Editing a nanobody against a carrier domain-containing protein

The target is a carrier domain-containing protein from Sphingobacteriaceae, possibly a single domain of it: MTIKEALTTKAENLSLSSAKVELALYEANFDGATEYNAELQGMQLDLVYVTLLLESISVSEVREDDVSIKFTSDLKGIVSAIMRKWGLVDPFAPARPTVKQKQIW

Our starting binder is this nanobody: QVQLVESGGGLVQTGDSLRLSCAASGRTFSIQVMGWFRQAPGKERELVAAILWKYGNTYYADFAKGRFTISRDNAKNMLYLRMSSLKPEDTAVYYCAAAKLLSGNTKESDYDYWGQGTQVTVSS

In silico complex, binder last:
């Protein structure tokens, strides 16, 4: 599968246009038309998906209705799971004792 | 413009180990992936290993798994290939390569910058 196909499949819960997927890949320095190499690129592609999730969370939180709250909560869970998968700082984790850590973004 | 210079090649015997180095200079901030390729006489250039420059995730060709280790030192702009349990079929010119894009990164055409190569010869 191509890198574009892989991101499209990962992000199908966001109902993104083909143009949005292509832009996200371009901004992350991917050539979306080339073959996806999960062993090398799996973390980097997951981080593009996290960026898209965070954008969707930001837009939905402006509306603060019951549907938006549920949707936002679901997306935050996905972000947390991806960050844990790669051993990265979870932006939605509960507060911890002070330890300085690098943020992904 | 990125310049790549390989070193560490030479003549060794079957079973020996060897470490190749690649010094990168110029606009190295643009590099997404670095890799080692090799080309034996009469054969096409083939990927040995690749590494994400910033994050360090790696990929190995099947023949390299368990015998070769790619690594990098971003502070020194150095790429390394440690080769162990060397065999005569590992005899080749080894090339350092760098890519500006995440594009599968297993094919020669995926890489933008190339070194001049360093010869590795493994005798019986």
């Amino acid at each position: 599968m191509t890198i574009k196909e892989a991101l499209t499949t990962k992000a199908e819960n966001l109902s993104l246009s083909s143009a949005k997927v292509e832009l996200a890949l371009y901004e992350a320095n991917f050539d979306g038309a080339t073959e996806y190499n999960a062993e090398l690129q799996g973390m980097q592609l997951d981080l593009v998906y996290v960026t898209l999730l965070l954008e969707s969370i930001s837009v939905s939180e402006v509306r603060e209705d019951d549907v938006s709250i549920k949707f936002t909560s679901d997306l935050k869970g996905i972000v947390s799971a991806i960050m844990r998968k790669w051993g990265l700082v979870d932006p939605f984790a509960p507060a911890r004792p002070t330890v300085k850590q690098k943020q992904i973004w | 413009q990125v310049q790549l210079v390989e070193s560490g090649g030479g003549l060794v015997q079957t079973g020996d180990s060897l470490r190749l180095s690649c010094a990168a200079s110029g606009r190295t901030f643009s590099i997404q992936v670095m890799g080692w390729f090799r080309q034996a006489p009469g054969k096409e250039r083939e990927l040995v290993a690749a590494i994400l420059w910033k994050y360090g995730n790696t990929y190995y060709a099947d023949f390299a798994k368990g015998r070769f280790t790619i690594s990098r030192d971003n502070a020194k702009n150095m790429l390394y290939l440690r080769m162990s349990s060397l065999k005569p079929e590992d005899t080749a010119v080894y090339y350092c390569a760098a890519a500006k894009l995440l594009s599968g990164n297993t094919k020669e055409s995926d890489y933008d910058y190339w070194g001049q190569g360093t010869q590795v010869t493994v005798s019986s």

The site combines a helical surface around target Leu40, Gln41 and Gln44 with loop residues between Asn29 and Asn37. The binder's CDR2 loop lies mainly against the helix, CDR3 follows the target's loop onto that helix, and CDR1 touches Asn29. Numbering runs sequentially along each chain, without an antibody scheme. Every structure and change in binding here is predicted, and none is measured. We compare each mutant with the current lead, initially the starting nanobody.

We begin with binder edits Ala50Gly in CDR2 and Asn105Gln in CDR3. Both original residues rest against target Leu40, and Asn105 hydrogen-bonds to target Gln41. Predicted affinity falls sharply. No reliable binding pose emerges. Removing a methyl group and lengthening an amide could each spoil the fit, and we cannot separate them.

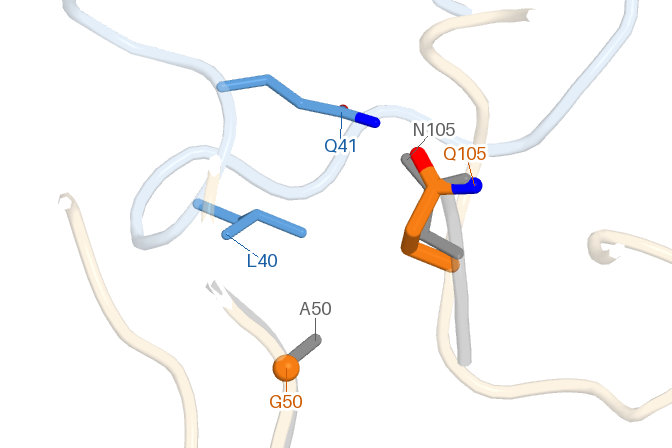
Ala50Gly and Asn105Gln beside target Leu40 and Gln41, with old side chains gray, new ones orange and target residues blue. In every panel, a dashed line is a polar contact in that particular model; only those that persist from model to model count as bonds in the text.

Ser103Gln changes a CDR3 residue that touches target Thr34 and hydrogen-bonds to it through its backbone. The edit appears detrimental to predicted binding. Glutamine keeps the contact without the bond, perhaps because its bulk shifts the loop.

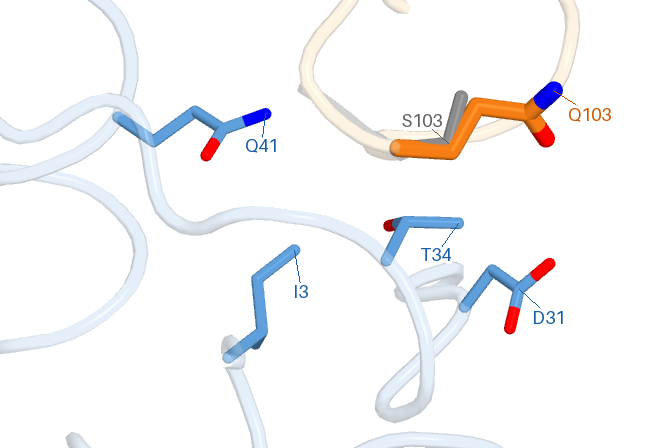
Ser103Gln with target Asp31, Thr34 and Gln41.

Now take Tyr55Phe with Asn57Thr, in CDR2. Tyr55 lies against target Met43 and Gln44, while Asn57 only grazes Leu40, Met43 and Trp86. The predicted effect is favorable, and this mutant becomes the current lead. Phe55 keeps the ring's contacts, and Thr57 settles against Leu40. Less polar side chains may suit this greasy patch, though neither edit can claim the credit alone.

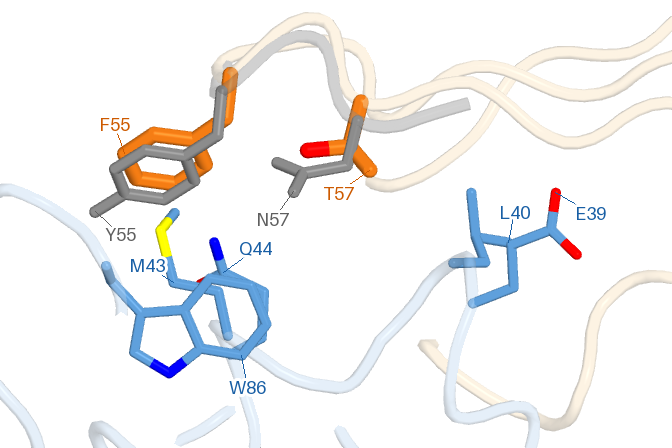
Tyr55Phe and Asn57Thr with target Leu40, Met43 and Gln44.

Val33Phe enlarges a CDR1 residue that just brushes target Leu40. In this binder, it greatly reduces modelled binding. The complex has no dependable pose; possibly there is no room for a ring.

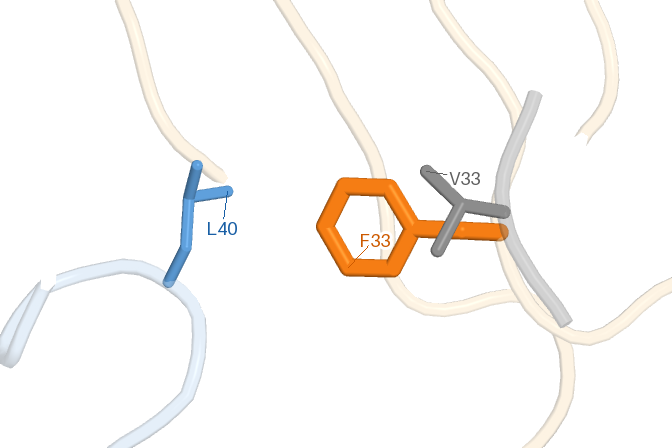
Val33Phe beside target Leu40.

Phe55Tyr restores the hydroxyl on the ring against target Met43 and Gln44, while Thr106Leu changes a CDR3 residue skimming target Asn37. The pair seems to diminish predicted affinity severely. Tyr55 keeps its partners, and Leu106 meets Asn37 as binder Tyr59 loses it. Leucine may displace that neighbor, but the hydroxyl could also contribute.

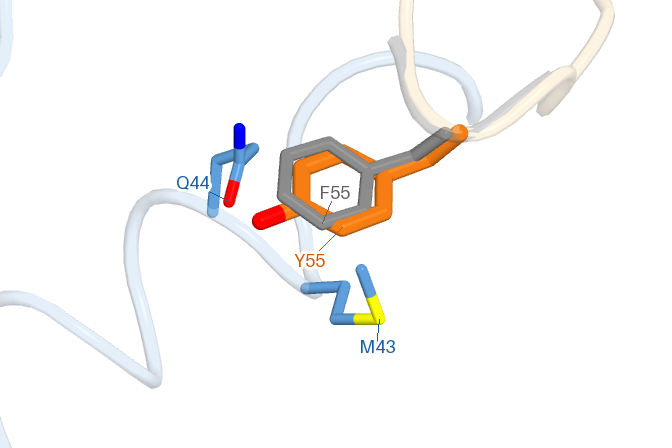
Phe55Tyr with target Met43 and Gln44.

Phe55Trp enlarges that same ring, and Tyr59Arg replaces a CDR2 ring spanning target Asn37, Glu39 and Leu40. Computed affinity drops steeply. Without a trustworthy pose, crowding at 55 and lost aromatic packing at 59 remain guesses.

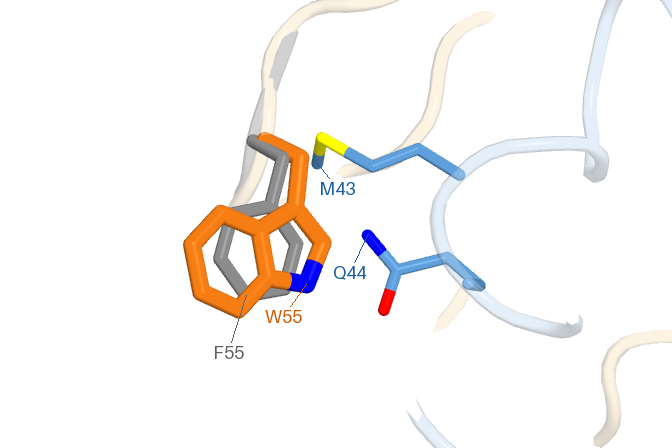
Phe55Trp, laid onto the current lead's pose, with target Met43 and Gln44.

Leu101Ile moves a branch in a CDR3 side chain that rests on target Asn29 and Asp31. It appears highly detrimental to predicted binding. Isoleucine retains only Asp31, while binder Leu102 picks up packing against Asn29. Branching near the backbone may strain the loop, but these small contact changes hardly explain so large a loss.

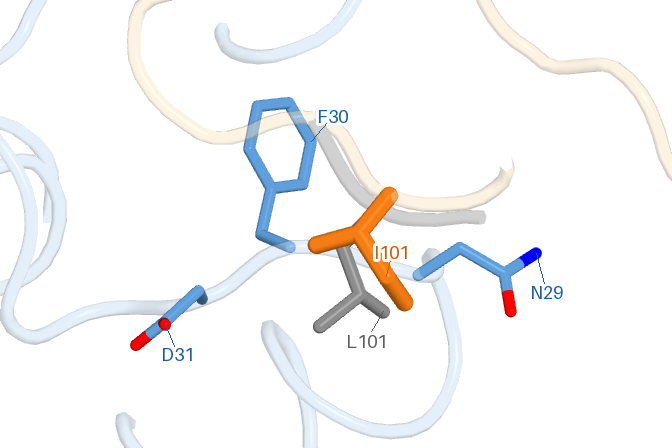
Leu101Ile with target Asn29, Phe30 and Asp31.

Next door, Leu102Asn comes with Thr106Asp. Leu102 lies against target Phe30 and forms backbone-to-backbone hydrogen bonds with Asn29 and Asp31; Thr106 scarcely reaches Asn37. The computed effect is strongly detrimental. No convincing pose is found. Losing a hydrophobic anchor is a plausible cause, as is adding charge near the target's acidic residues.

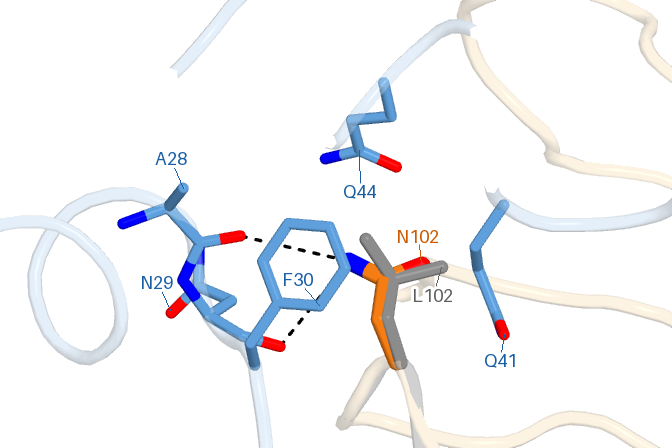
Leu102Asn with target Asn29, Phe30, Gln41 and Gln44.

Phe55Ile removes the ring against target Met43 and Gln44, and Gly104Tyr adds one in CDR3, where the backbone bonds to target Asn37. Together they greatly reduce predicted binding. The pose is uncertain, and either change of shape could be responsible.

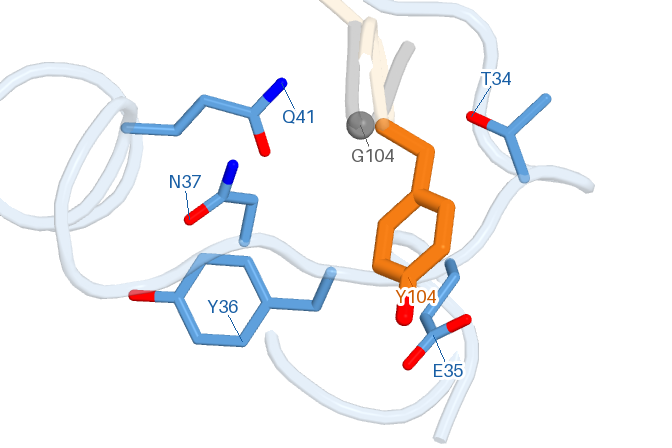
Gly104Tyr, laid onto the current lead's pose, with target Thr34, Glu35 and Asn37.

Leu52Asn puts an amide in CDR2 where leucine leans on target Leu40. It seems to enhance predicted affinity greatly, and it joins Phe55 and Thr57 in the current lead. Asn52 hydrogen-bonds to target Gln41 and Gln44. An amide both donates and accepts hydrogen bonds, so it probably satisfies glutamines that leucine could not. Nearby, binder Ala50 gains contact with Leu40, Phe55 reaches target Leu47, and Thr57 trades packing against Leu40 for a bond to its backbone. Binder Ser103 loses its bond to Thr34, so that bond looks dispensable.

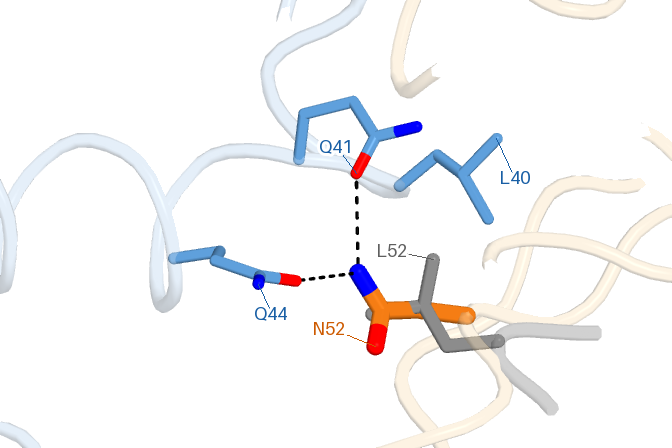
Leu52Asn with target Leu40, Gln41 and Gln44.

Consider Ile51Ser with Asn105Trp. Ile51, in CDR2, hardly meets target Leu40, whereas Asn105 sits against it and bonds to Gln41. Expected affinity plunges. There is no reliable pose to inspect. Tryptophan may be too large here, or serine may weaken the nanobody's own packing.

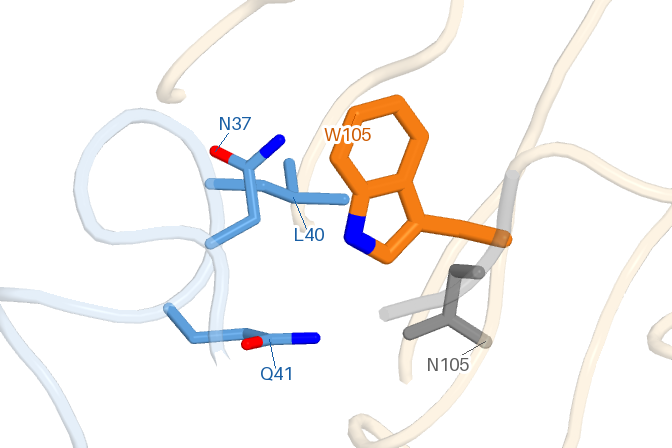
Asn105Trp with target Asn37, Leu40 and Gln41.

Gln32Phe alters CDR1's contact with target Asn29, and Thr106Ser trims the residue grazing Asn37. The pair appears very damaging to modelled binding. Phe32 still touches Asn29, and Ser106 has no consistent partner. The contacts leave this loss largely unexplained.

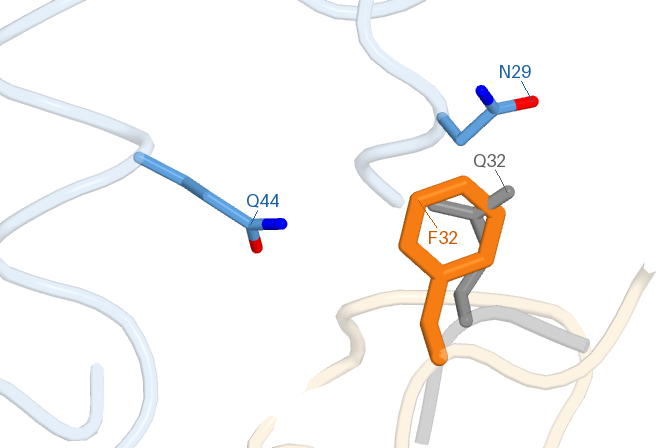
Gln32Phe with target Asn29 and Gln44.

Now we have Thr57Asn and Leu101Asn. Thr57 bonds to target Leu40's backbone, and Leu101 covers target Asn29 and Asp31. The predicted effect is strongly unfavorable. Asn57 bonds to the backbones of both Glu39 and Leu40, but Asn101 only brushes Asn29. Binder Asn52 swaps Gln41 for Leu40's backbone, and Tyr59 and Leu102 lose some packing. Those losses probably outweigh the new bonds.

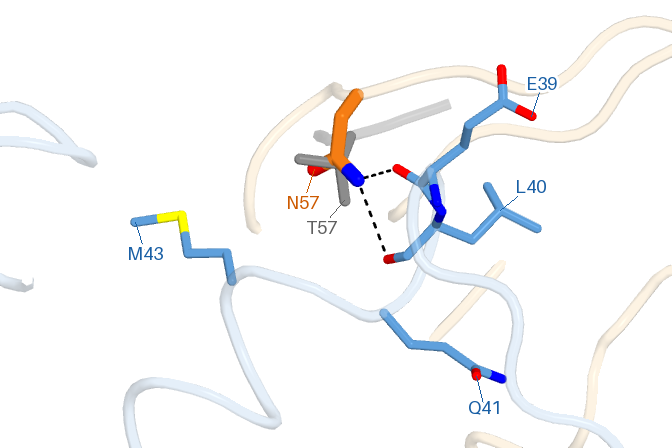
Thr57Asn with target Glu39, Leu40, Gln41 and Met43.

Asn52Ser shortens the residue bridging target Gln41 and Gln44. In this binder, it reduces predicted binding. Serine bonds only to Gln44, and binder Leu102 and Ser103 also lose their hold on Gln41. Despite some contacts gained elsewhere, serine seems too short to serve both glutamines.

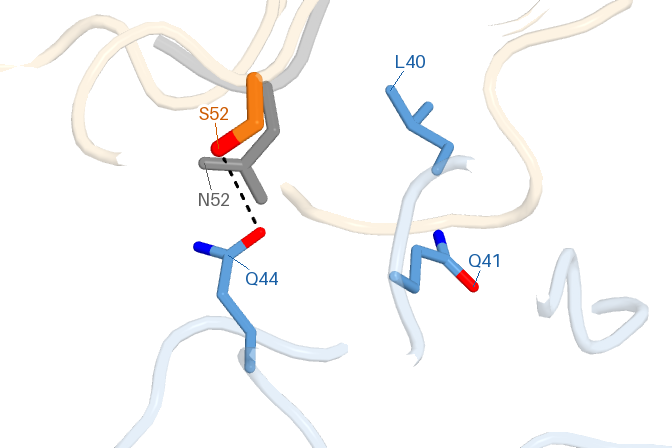
Asn52Ser with target Leu40, Gln41 and Gln44.

Asn52Ser is also tried with Ile51Tyr, at the fringe of target Leu40. This combination seems to diminish computed affinity. Tyr51 remains peripheral, and Ser52 again bonds only to Gln44. Binder Thr57 gains a bond to Gln44, which apparently cannot make up for Gln41.

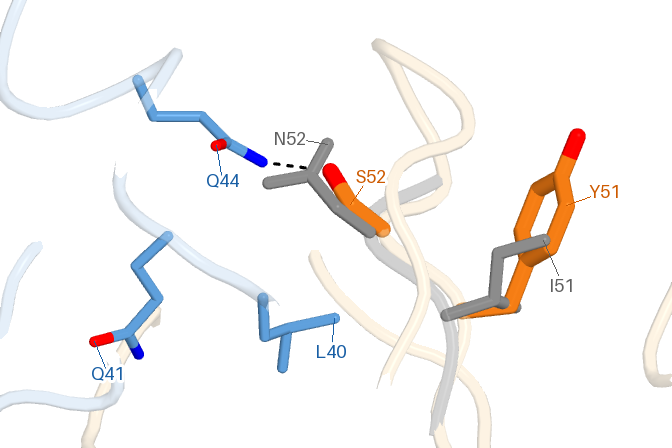
Asn52Ser and Ile51Tyr with target Leu40, Gln41 and Gln44.

Thr57Pro changes the residue bonded to target Leu40's backbone. Predicted affinity falls a long way. Proline, which cannot donate a hydrogen bond, merely skims Glu39 and Leu40. Binder Asn52 switches from Gln41 to Leu40's backbone and Phe55 leaves Leu47, suggesting that CDR2 shifts.

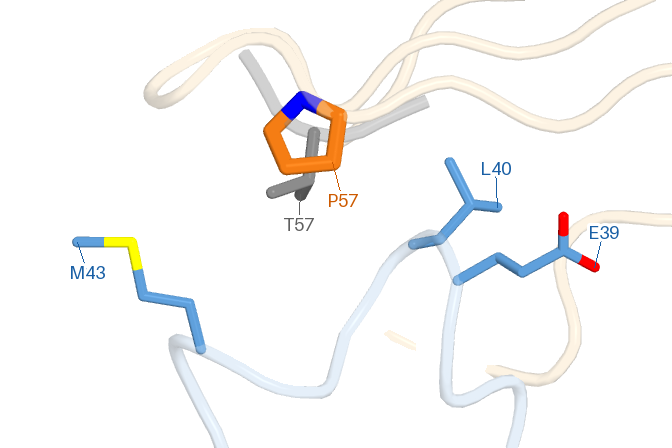
Thr57Pro with target Glu39, Leu40 and Met43.

Thr57Asp replaces that same bonding hydroxyl with a carboxylate. It appears detrimental to modelled binding. Aspartate touches target Leu40 without the bond, and binder Asn52 again trades Gln41 for Leu40's backbone. The position likely prefers a hydrogen-bond donor that also leaves Asn52 in place.

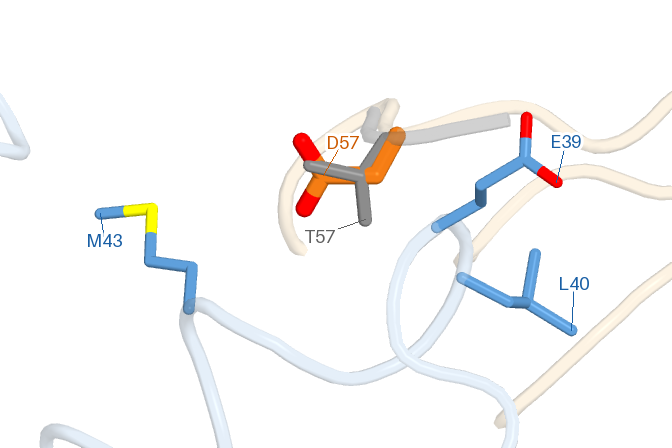
Thr57Asp with target Glu39, Leu40 and Met43.

Gly104Arg adds a long, charged side chain where the binder's backbone bonds to target Glu35 and Asn37. The predicted effect is about neutral, so the current lead stays. Arginine packs against Glu35 and forms a salt bridge with it. The bond to Asn37 survives, but the backbone bond to Glu35 goes, so gain and loss may cancel.

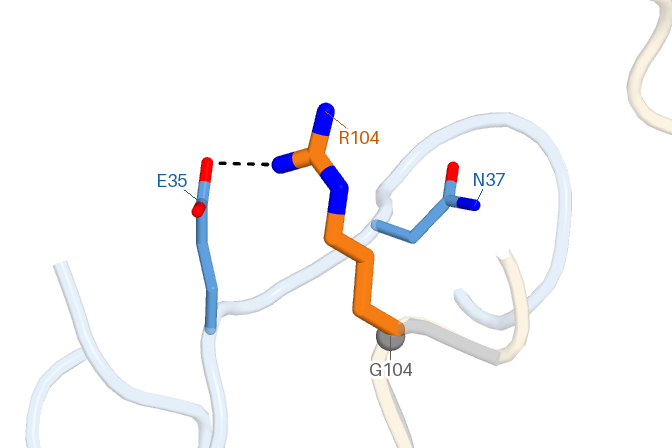
Gly104Arg with target Glu35 and Asn37.

The best design therefore carries Leu52Asn, Tyr55Phe and Asn57Thr. It has a confidently modelled interface and is predicted to bind far better than the start.

Here is its sequence: QVQLVESGGGLVQTGDSLRLSCAASGRTFSIQVMGWFRQAPGKERELVAAINWKFGTTYYADFAKGRFTISRDNAKNMLYLRMSSLKPEDTAVYYCAAAKLLSGNTKESDYDYWGQGTQVTVSS

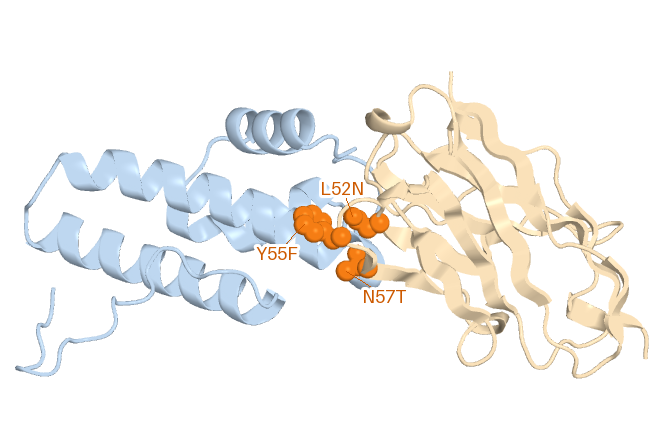
The final complex, with the target pale blue, the binder pale orange and the side chains changed by Leu52Asn, Tyr55Phe and Asn57Thr as orange spheres.

So what does this target want? Along its helix, the predictions favor an amide at binder position 52 that reaches both Gln41 and Gln44; every mutant that loses this Gln41 bond fares worse. Around it they favor phenylalanine at 55 against target Met43 and Leu47, threonine at 57 bonding to Leu40's backbone, and keeping the small Ala50, aromatic Tyr59 and compact, polar Asn105 around Leu40.

Along the target's loop, they favor leucines at binder positions 101 and 102, a small serine at 103, backbone hydrogen bonds from CDR3, and glutamine at 32. Position 104 tolerates arginine without benefit. The evidence at 32, 50, 55, 59, 102 and 105 comes only from paired edits, so hold it more loosely. The predictions argue against a bulky ring at 33, serine at 52, proline or aspartate at 57, and isoleucine at 101, and against buying a new contact at the expense of the bonds to the target's glutamines.